# Mutations in a minibinder designed against AcpY

The target was AcpY from Yersinia enterocolitica.

Target sequence: MKPENSQECWLKSELTQIRAYAGATQHWDMQSRLIVDLHLDSLEMLELVSSVEKHTEQPLQDEIWMKWYRVQDVLDYLEEITH

Starting binder sequence: SPEDEIELPESDEDFARYMEREFDRLWKGAEEVEAKGGPRIRRLARLSMRAVRSFRMSFRELFAQGEPIREWTRRDLRRNRRLLRELQAQ

All structures and binding effects described here were computed, not measured.

## Binder helix 2 and position 76

The mutant A51D/D76K ranked far worse than the starting design, which served as the reference. The binder's Ala51, on helix 2, had grazed target Ser42, Leu43 and Leu46. Its Asp76, on helix 3, had lain against target Asp41, despite their like charges, and hydrogen-bonded to Ser42 and its backbone. The mutant could not be docked reliably, leaving each mutation's effect unknown.

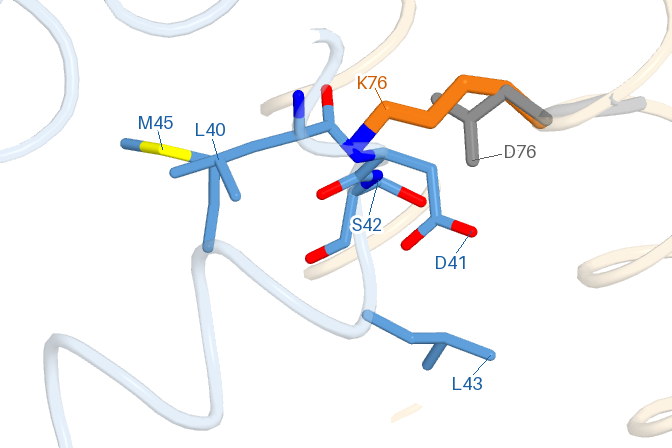
D76K overlaid on the reference pose near target Asp41 and Ser42, with the old side chain gray, the new one orange and target residues blue. Each close-up shows one of several predicted models, with close polar atoms joined by dashes; only those that persist from model to model count as bonds in the text.

A51E/S54A/F55Y ranked worse and gave no dependable pose. On helix 2, Ser54 had rested against target Trp65, and Phe55 had brushed target Ser42. A charge at binder position 51 may have been poorly suited to the nearby target leucines.

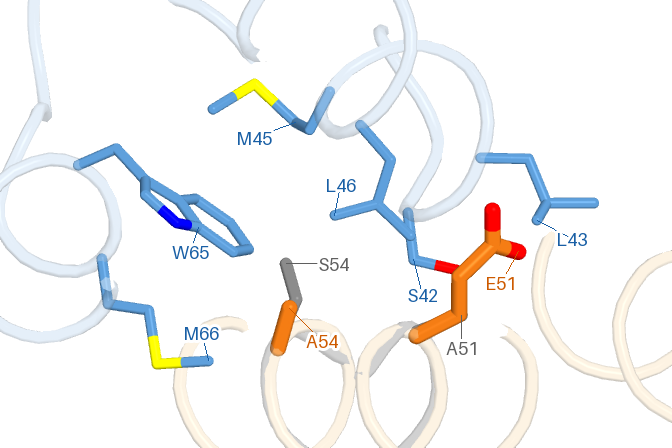
A51E and S54A overlaid on the reference pose near target Leu43, Leu46 and Trp65.

A51M/D76S was predicted to impair binding severely, and its placement was uncertain. Methionine added bulk beside target Ser42, while serine may have been too short to reproduce the binder aspartate's hydrogen bonds.

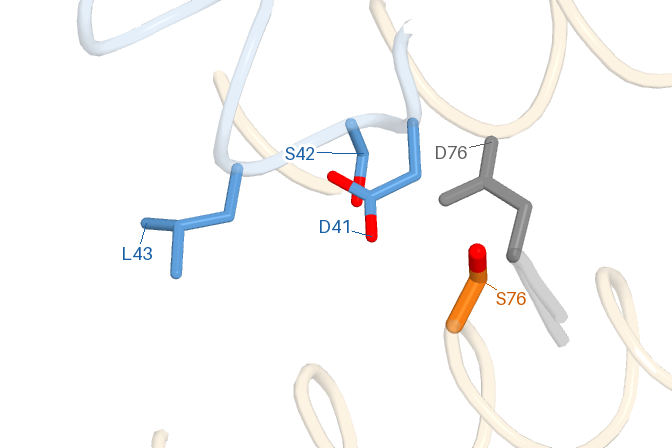
D76S beside target Asp41, Ser42 and Leu43.

A51M alone also ranked far worse, again without a credible pose, so this mutation could have accounted for the preceding result. Since even an uncharged, flexible side chain was harmful in the model, space at binder position 51 was probably limited.

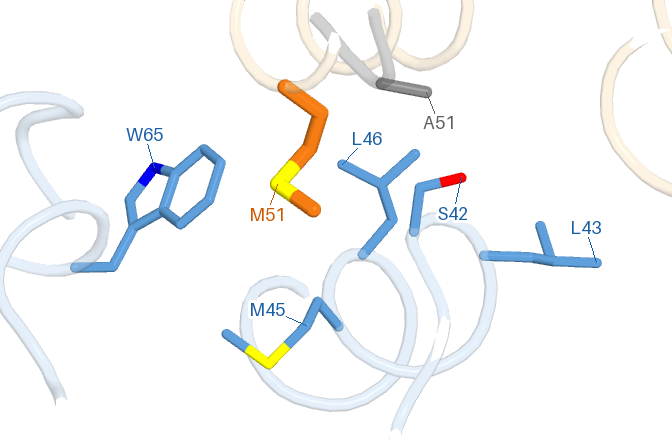
A51M near target Ser42, Leu43 and Leu46.

L47D/R53K was predicted to be roughly harmless but did not replace the reference. On helix 2, Leu47 had packed against target Leu46, which aspartate only skimmed. Lysine kept the binder arginine's salt bridge to target Asp62 and its contact with Met66. Binder Arg50 gained bonds to target Glu53 and the Leu60 backbone, and binder Ser54 reached target Ser42, perhaps offsetting the lost packing.

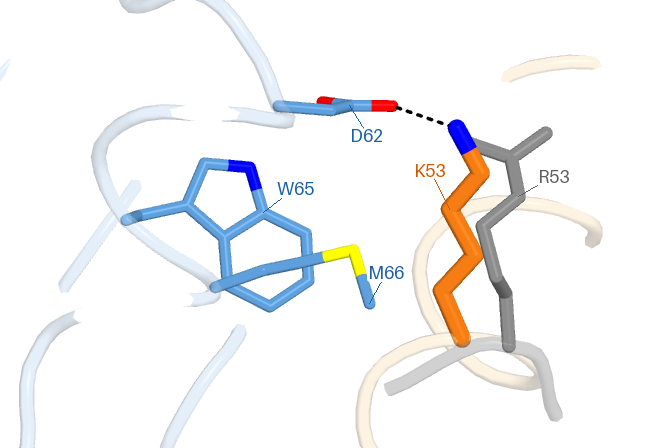
R53K beside target Asp62, Trp65 and Met66.

With R50P, the modelled interface deteriorated sharply and no reliable pose remained. The binder's Arg50 had both lain against target Leu46 and paired with target Asp62. Proline offered neither the reach nor the charge, and may also have distorted helix 2.

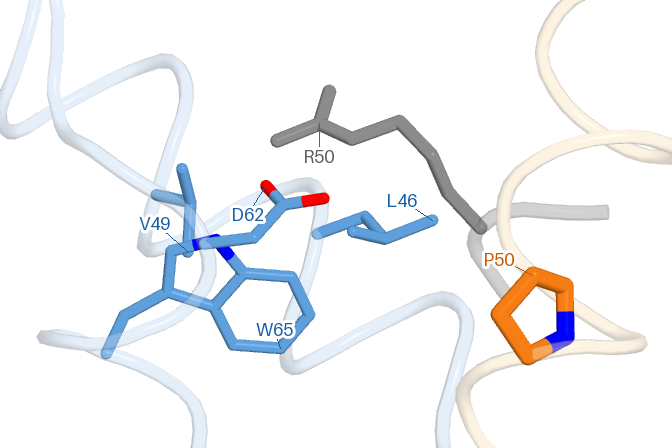
R50P overlaid on the reference pose near target Leu46 and Asp62.

## Binder helix 3 and the preceding loop

Predicted affinity was much lower for L62F/E67Y/D76E. The binder's Leu62, on helix 2, had contacted target Ile35 and Val36, while Glu67, in the following loop, had touched target Val36 and formed a salt bridge with Arg33. All three replacements were larger, but without a trustworthy pose none could be singled out.

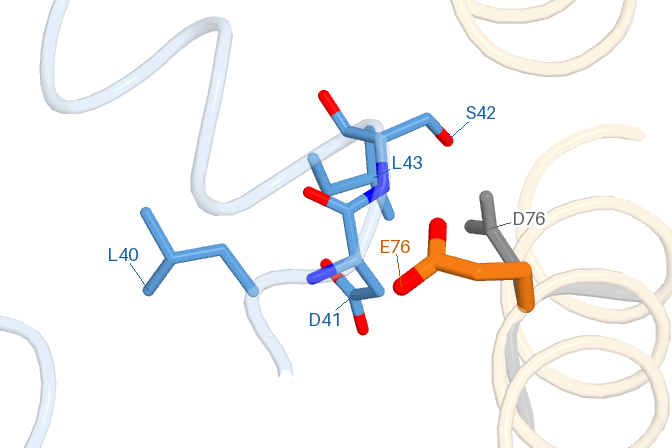
D76E overlaid on the reference pose near target Asp41 and Ser42.

A51H/R79K ranked far worse and could not be placed with confidence. On helix 3, Arg79 had paired with target Asp41 and leaned on Leu43. Lysine preserved the charge, making the bulk of the binder's His51 the likelier cause, by analogy with A51M.

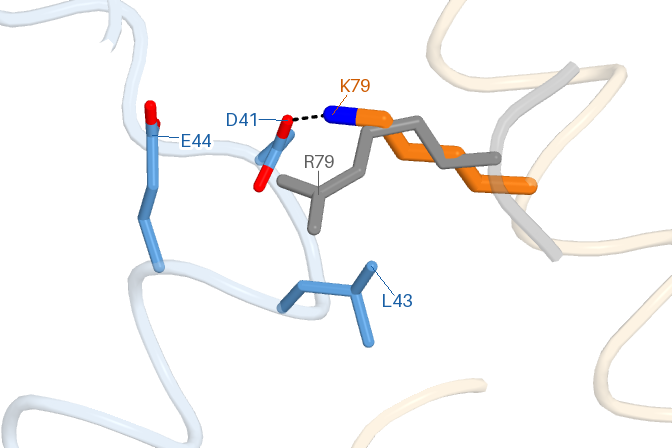
R79K beside target Asp41, Leu43 and Glu44.

E67R was predicted to impair binding. The new arginine still touched target Val36, but the salt bridge with target Arg33 gave way to a pair of neighboring positive charges, which probably repelled each other. Binder Trp72 also lost its hydrogen bond to the backbone of target Leu40.

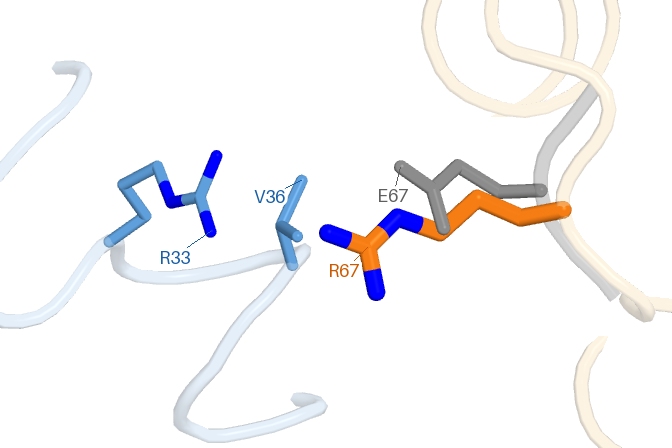
E67R near target Arg33 and Val36, with the old binder overlaid on the new pose.

F55L/D76I/N80Q ranked much worse, with no well-defined pose. All three original residues had met target Ser42, the binder's Asp76 and Asn80 through hydrogen bonds from helix 3. Isoleucine cannot form side-chain hydrogen bonds and glutamine has a longer reach than asparagine, so this polar network may have been disrupted.

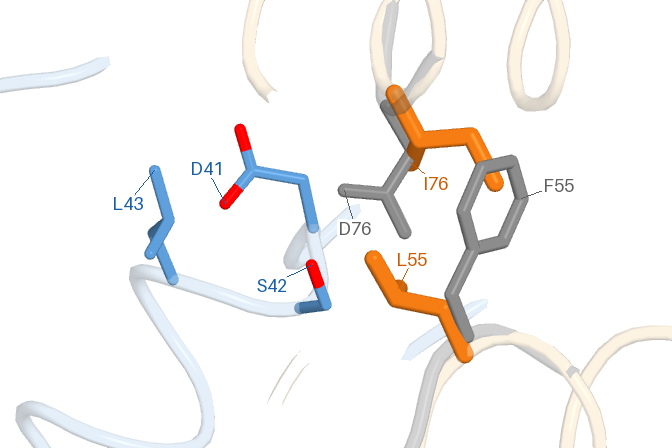
D76I and F55L overlaid on the reference pose near target Ser42 and Leu43.

R50Y/S54L/E67A was predicted to be harmful, and its docking was unreliable. It removed the binder charges that had paired with target Asp62 and Arg33 and enlarged the residue facing target Trp65. These effects could not be separated.

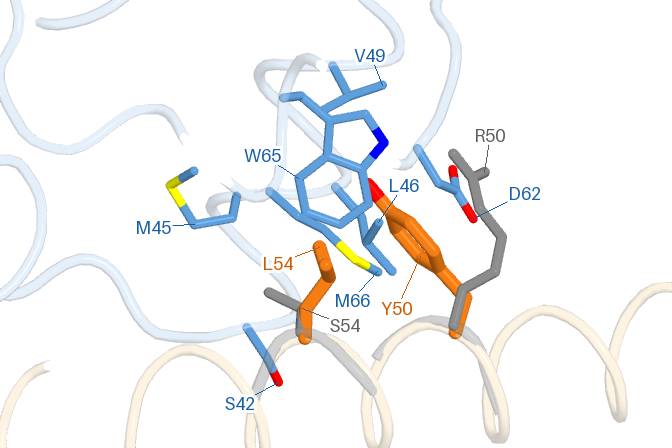
R50Y and S54L overlaid on the reference pose near target Leu46, Asp62 and Trp65.

## The contacts around target Asp41 and Ser42

With D76N, the modelled interface improved, and this mutant became the reference. Asparagine, similar in size to aspartate, kept the packing and the hydrogen bonds to target Ser42 while removing the like charge beside target Asp41, a plausible source of the gain. The backbone of binder Ala51 also bonded to target Ser42, although binder Leu62 lost touch with target Val36.

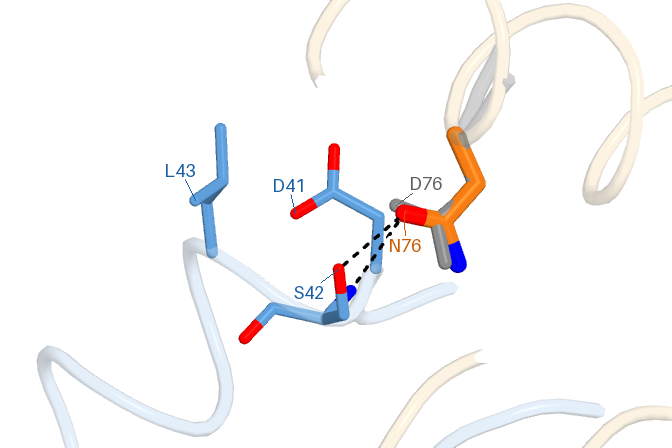
D76N beside target Asp41, Ser42 and Leu43.

L47R/A51S/N76H ranked far worse than this new reference and yielded no convincing pose. It put a charge opposite target Leu46 and enlarged binder residues 51 and 76, both hydrogen-bonded to target Ser42. Crowding there was possible but unproven.

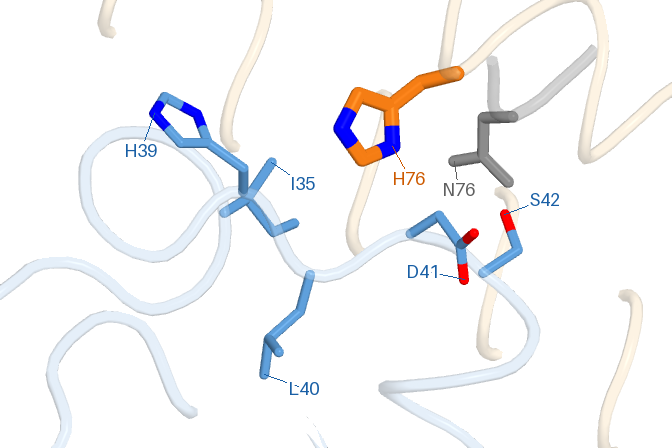
N76H near target Leu40, Asp41 and Ser42.

Predicted affinity was also much lower for L47F/E67L/N76R, whose position on the target was unresolved. Phenylalanine added bulk by target Leu46, and leucine could not pair with target Arg33. The binder's Arg76 complemented target Asp41 in charge but may have been too long for the site.

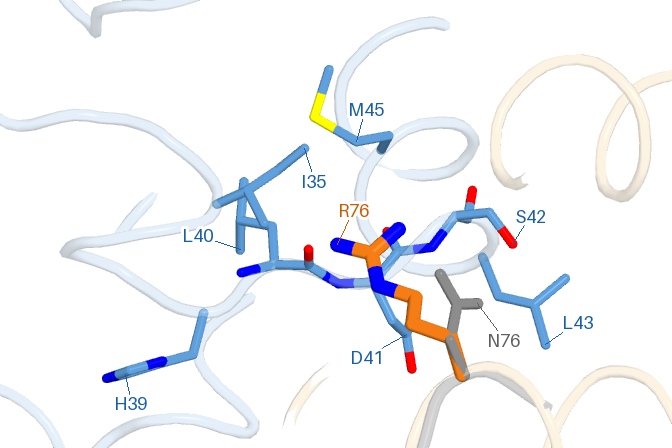
N76R overlaid on the reference pose near target Asp41 and Ser42.

The modelled interface deteriorated with E67Y/R79P. Tyrosine stayed against target Val36 and replaced the salt bridge to Arg33 with a hydrogen bond. Proline touched only target Leu43, whereas the reference's Arg79 had also paired with target Asp41 and Glu44. Binder Arg75 lost its own bridge to target Asp41 and settled against His39. Lost charge pairing, or strain in helix 3, could explain the decline.

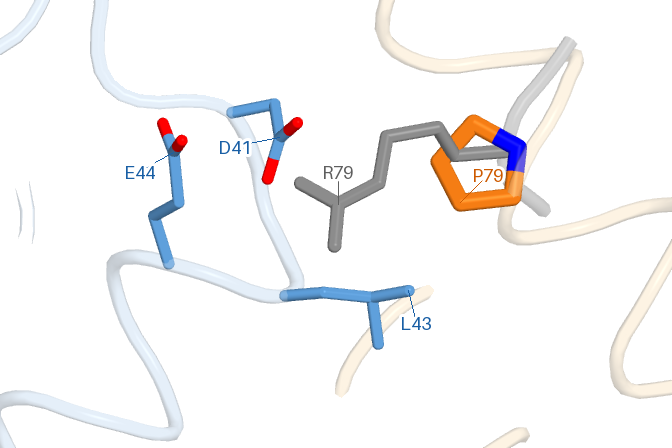
R79P beside target Asp41, Leu43 and Glu44.

L47R/L62F/R79K ranked worse. On the binder, Lys79 retained the salt bridges to target Asp41 and Glu44, and Phe62 reached target Val36 as well as Ile35. However, binder Arg47 only brushed target Leu43, Leu46 and Glu47, and binder Glu67 lost its bridge to target Arg33. Neither loss was clearly responsible, since other mutants tolerated similar ones.

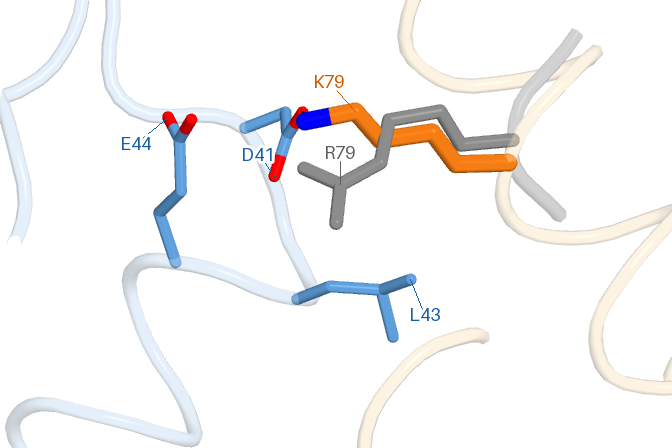
R79K near target Asp41, Leu43 and Glu44.

S54G/E67Q/N76D was predicted to improve binding and was carried forward as the reference. Glycine only grazed target Trp65 and Met66, and glutamine kept the contact with target Val36 without the Arg33 salt bridge. The restored aspartate maintained the hydrogen bonds to target Ser42 but again brought a like charge near Asp41. Binder Ala51 lost its backbone bond to target Ser42, while binder Arg50 gained a bridge to target Glu53. These contacts did not readily explain the gain, although glycine may have let helix 2 sit more comfortably.

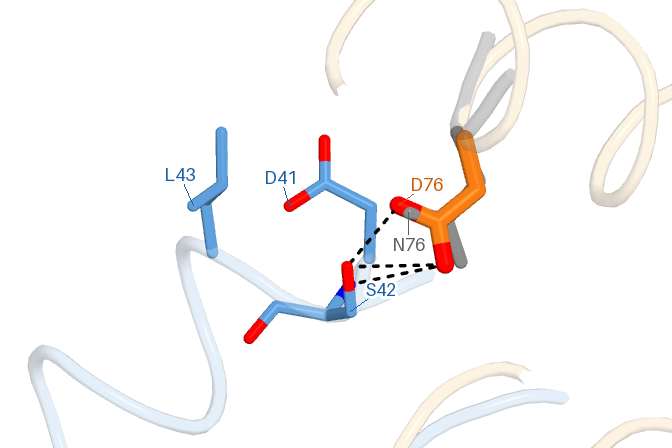
N76D beside target Asp41, Ser42 and Leu43.

## The rim of the interface and beyond

Q65A was predicted to be strongly harmful. The binder's Gln65, late in helix 2, only lightly touched target Tyr69 in the reference, though it had hydrogen-bonded to it in the starting design. Alanine made no stable target contact, while binder Leu62 regained target Val36. Losing this polar contact may have mattered, but the effect was larger than the contacts suggested.

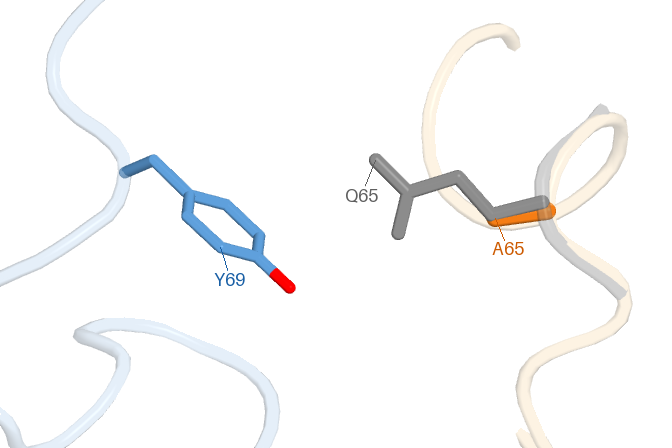
Q65A near target Tyr69.

W27Y/T73A ranked better and became the reference. Neither binder position, in helices 1 and 3 respectively, made steady contact with the target before or after mutation. Any benefit was presumably indirect, perhaps through the packing of the binder's own helices.

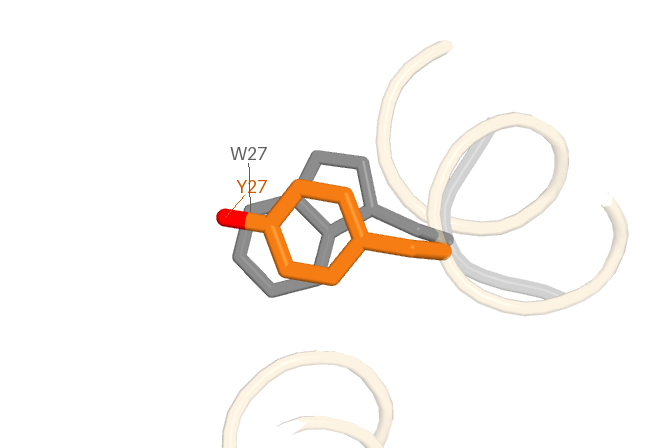
W27Y, with no target residue close enough to be drawn.

## The overall interface

The best design carried W27Y/S54G/E67Q/T73A, with position 76 back at its original aspartate. It ranked far better than the starting design, and its interface was predicted with confidence.

Final binder sequence: SPEDEIELPESDEDFARYMEREFDRLYKGAEEVEAKGGPRIRRLARLSMRAVRGFRMSFRELFAQGQPIREWARRDLRRNRRLLRELQAQ

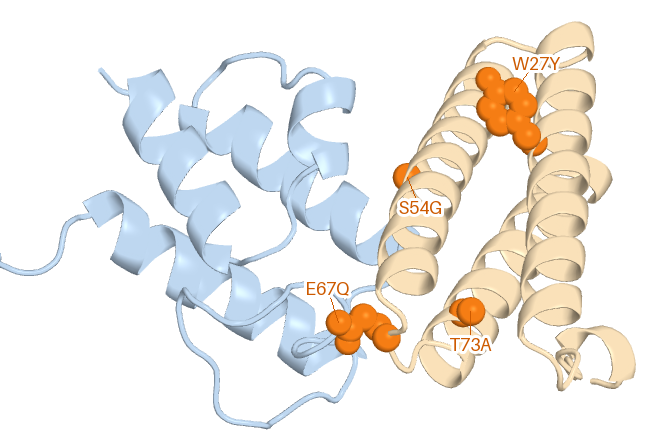
The final complex, with the target pale blue, the binder pale orange and side chains that differ from the start as orange spheres.

The predictions favored compact polar partners for target Ser42: Asp or Asn at binder position 76, supported by Asn80. A positive residue at binder position 79 suited target Asp41 and Glu44. On helix 2, Arg50 and a basic residue at 53 complemented target Asp62, while Gln65 hydrogen-bonded to target Tyr69.

Nonpolar packing came from binder Leu47 on target Leu46, Met57 on target Met66, and Leu62 and Trp72 on target Ile35, although Met57 and Trp72 were never varied. The best-ranked designs kept small residues at binder positions 51 and 54, and neutral Gln67 sufficed beside target Val36.

The predictions argued against bulk at binder position 51, proline at 50, a positive charge at 67 facing target Arg33, and shortening Gln65 to alanine. Proline at 79 and residues other than Asp or Asn at 76 also fared poorly, but were tested only alongside other mutations.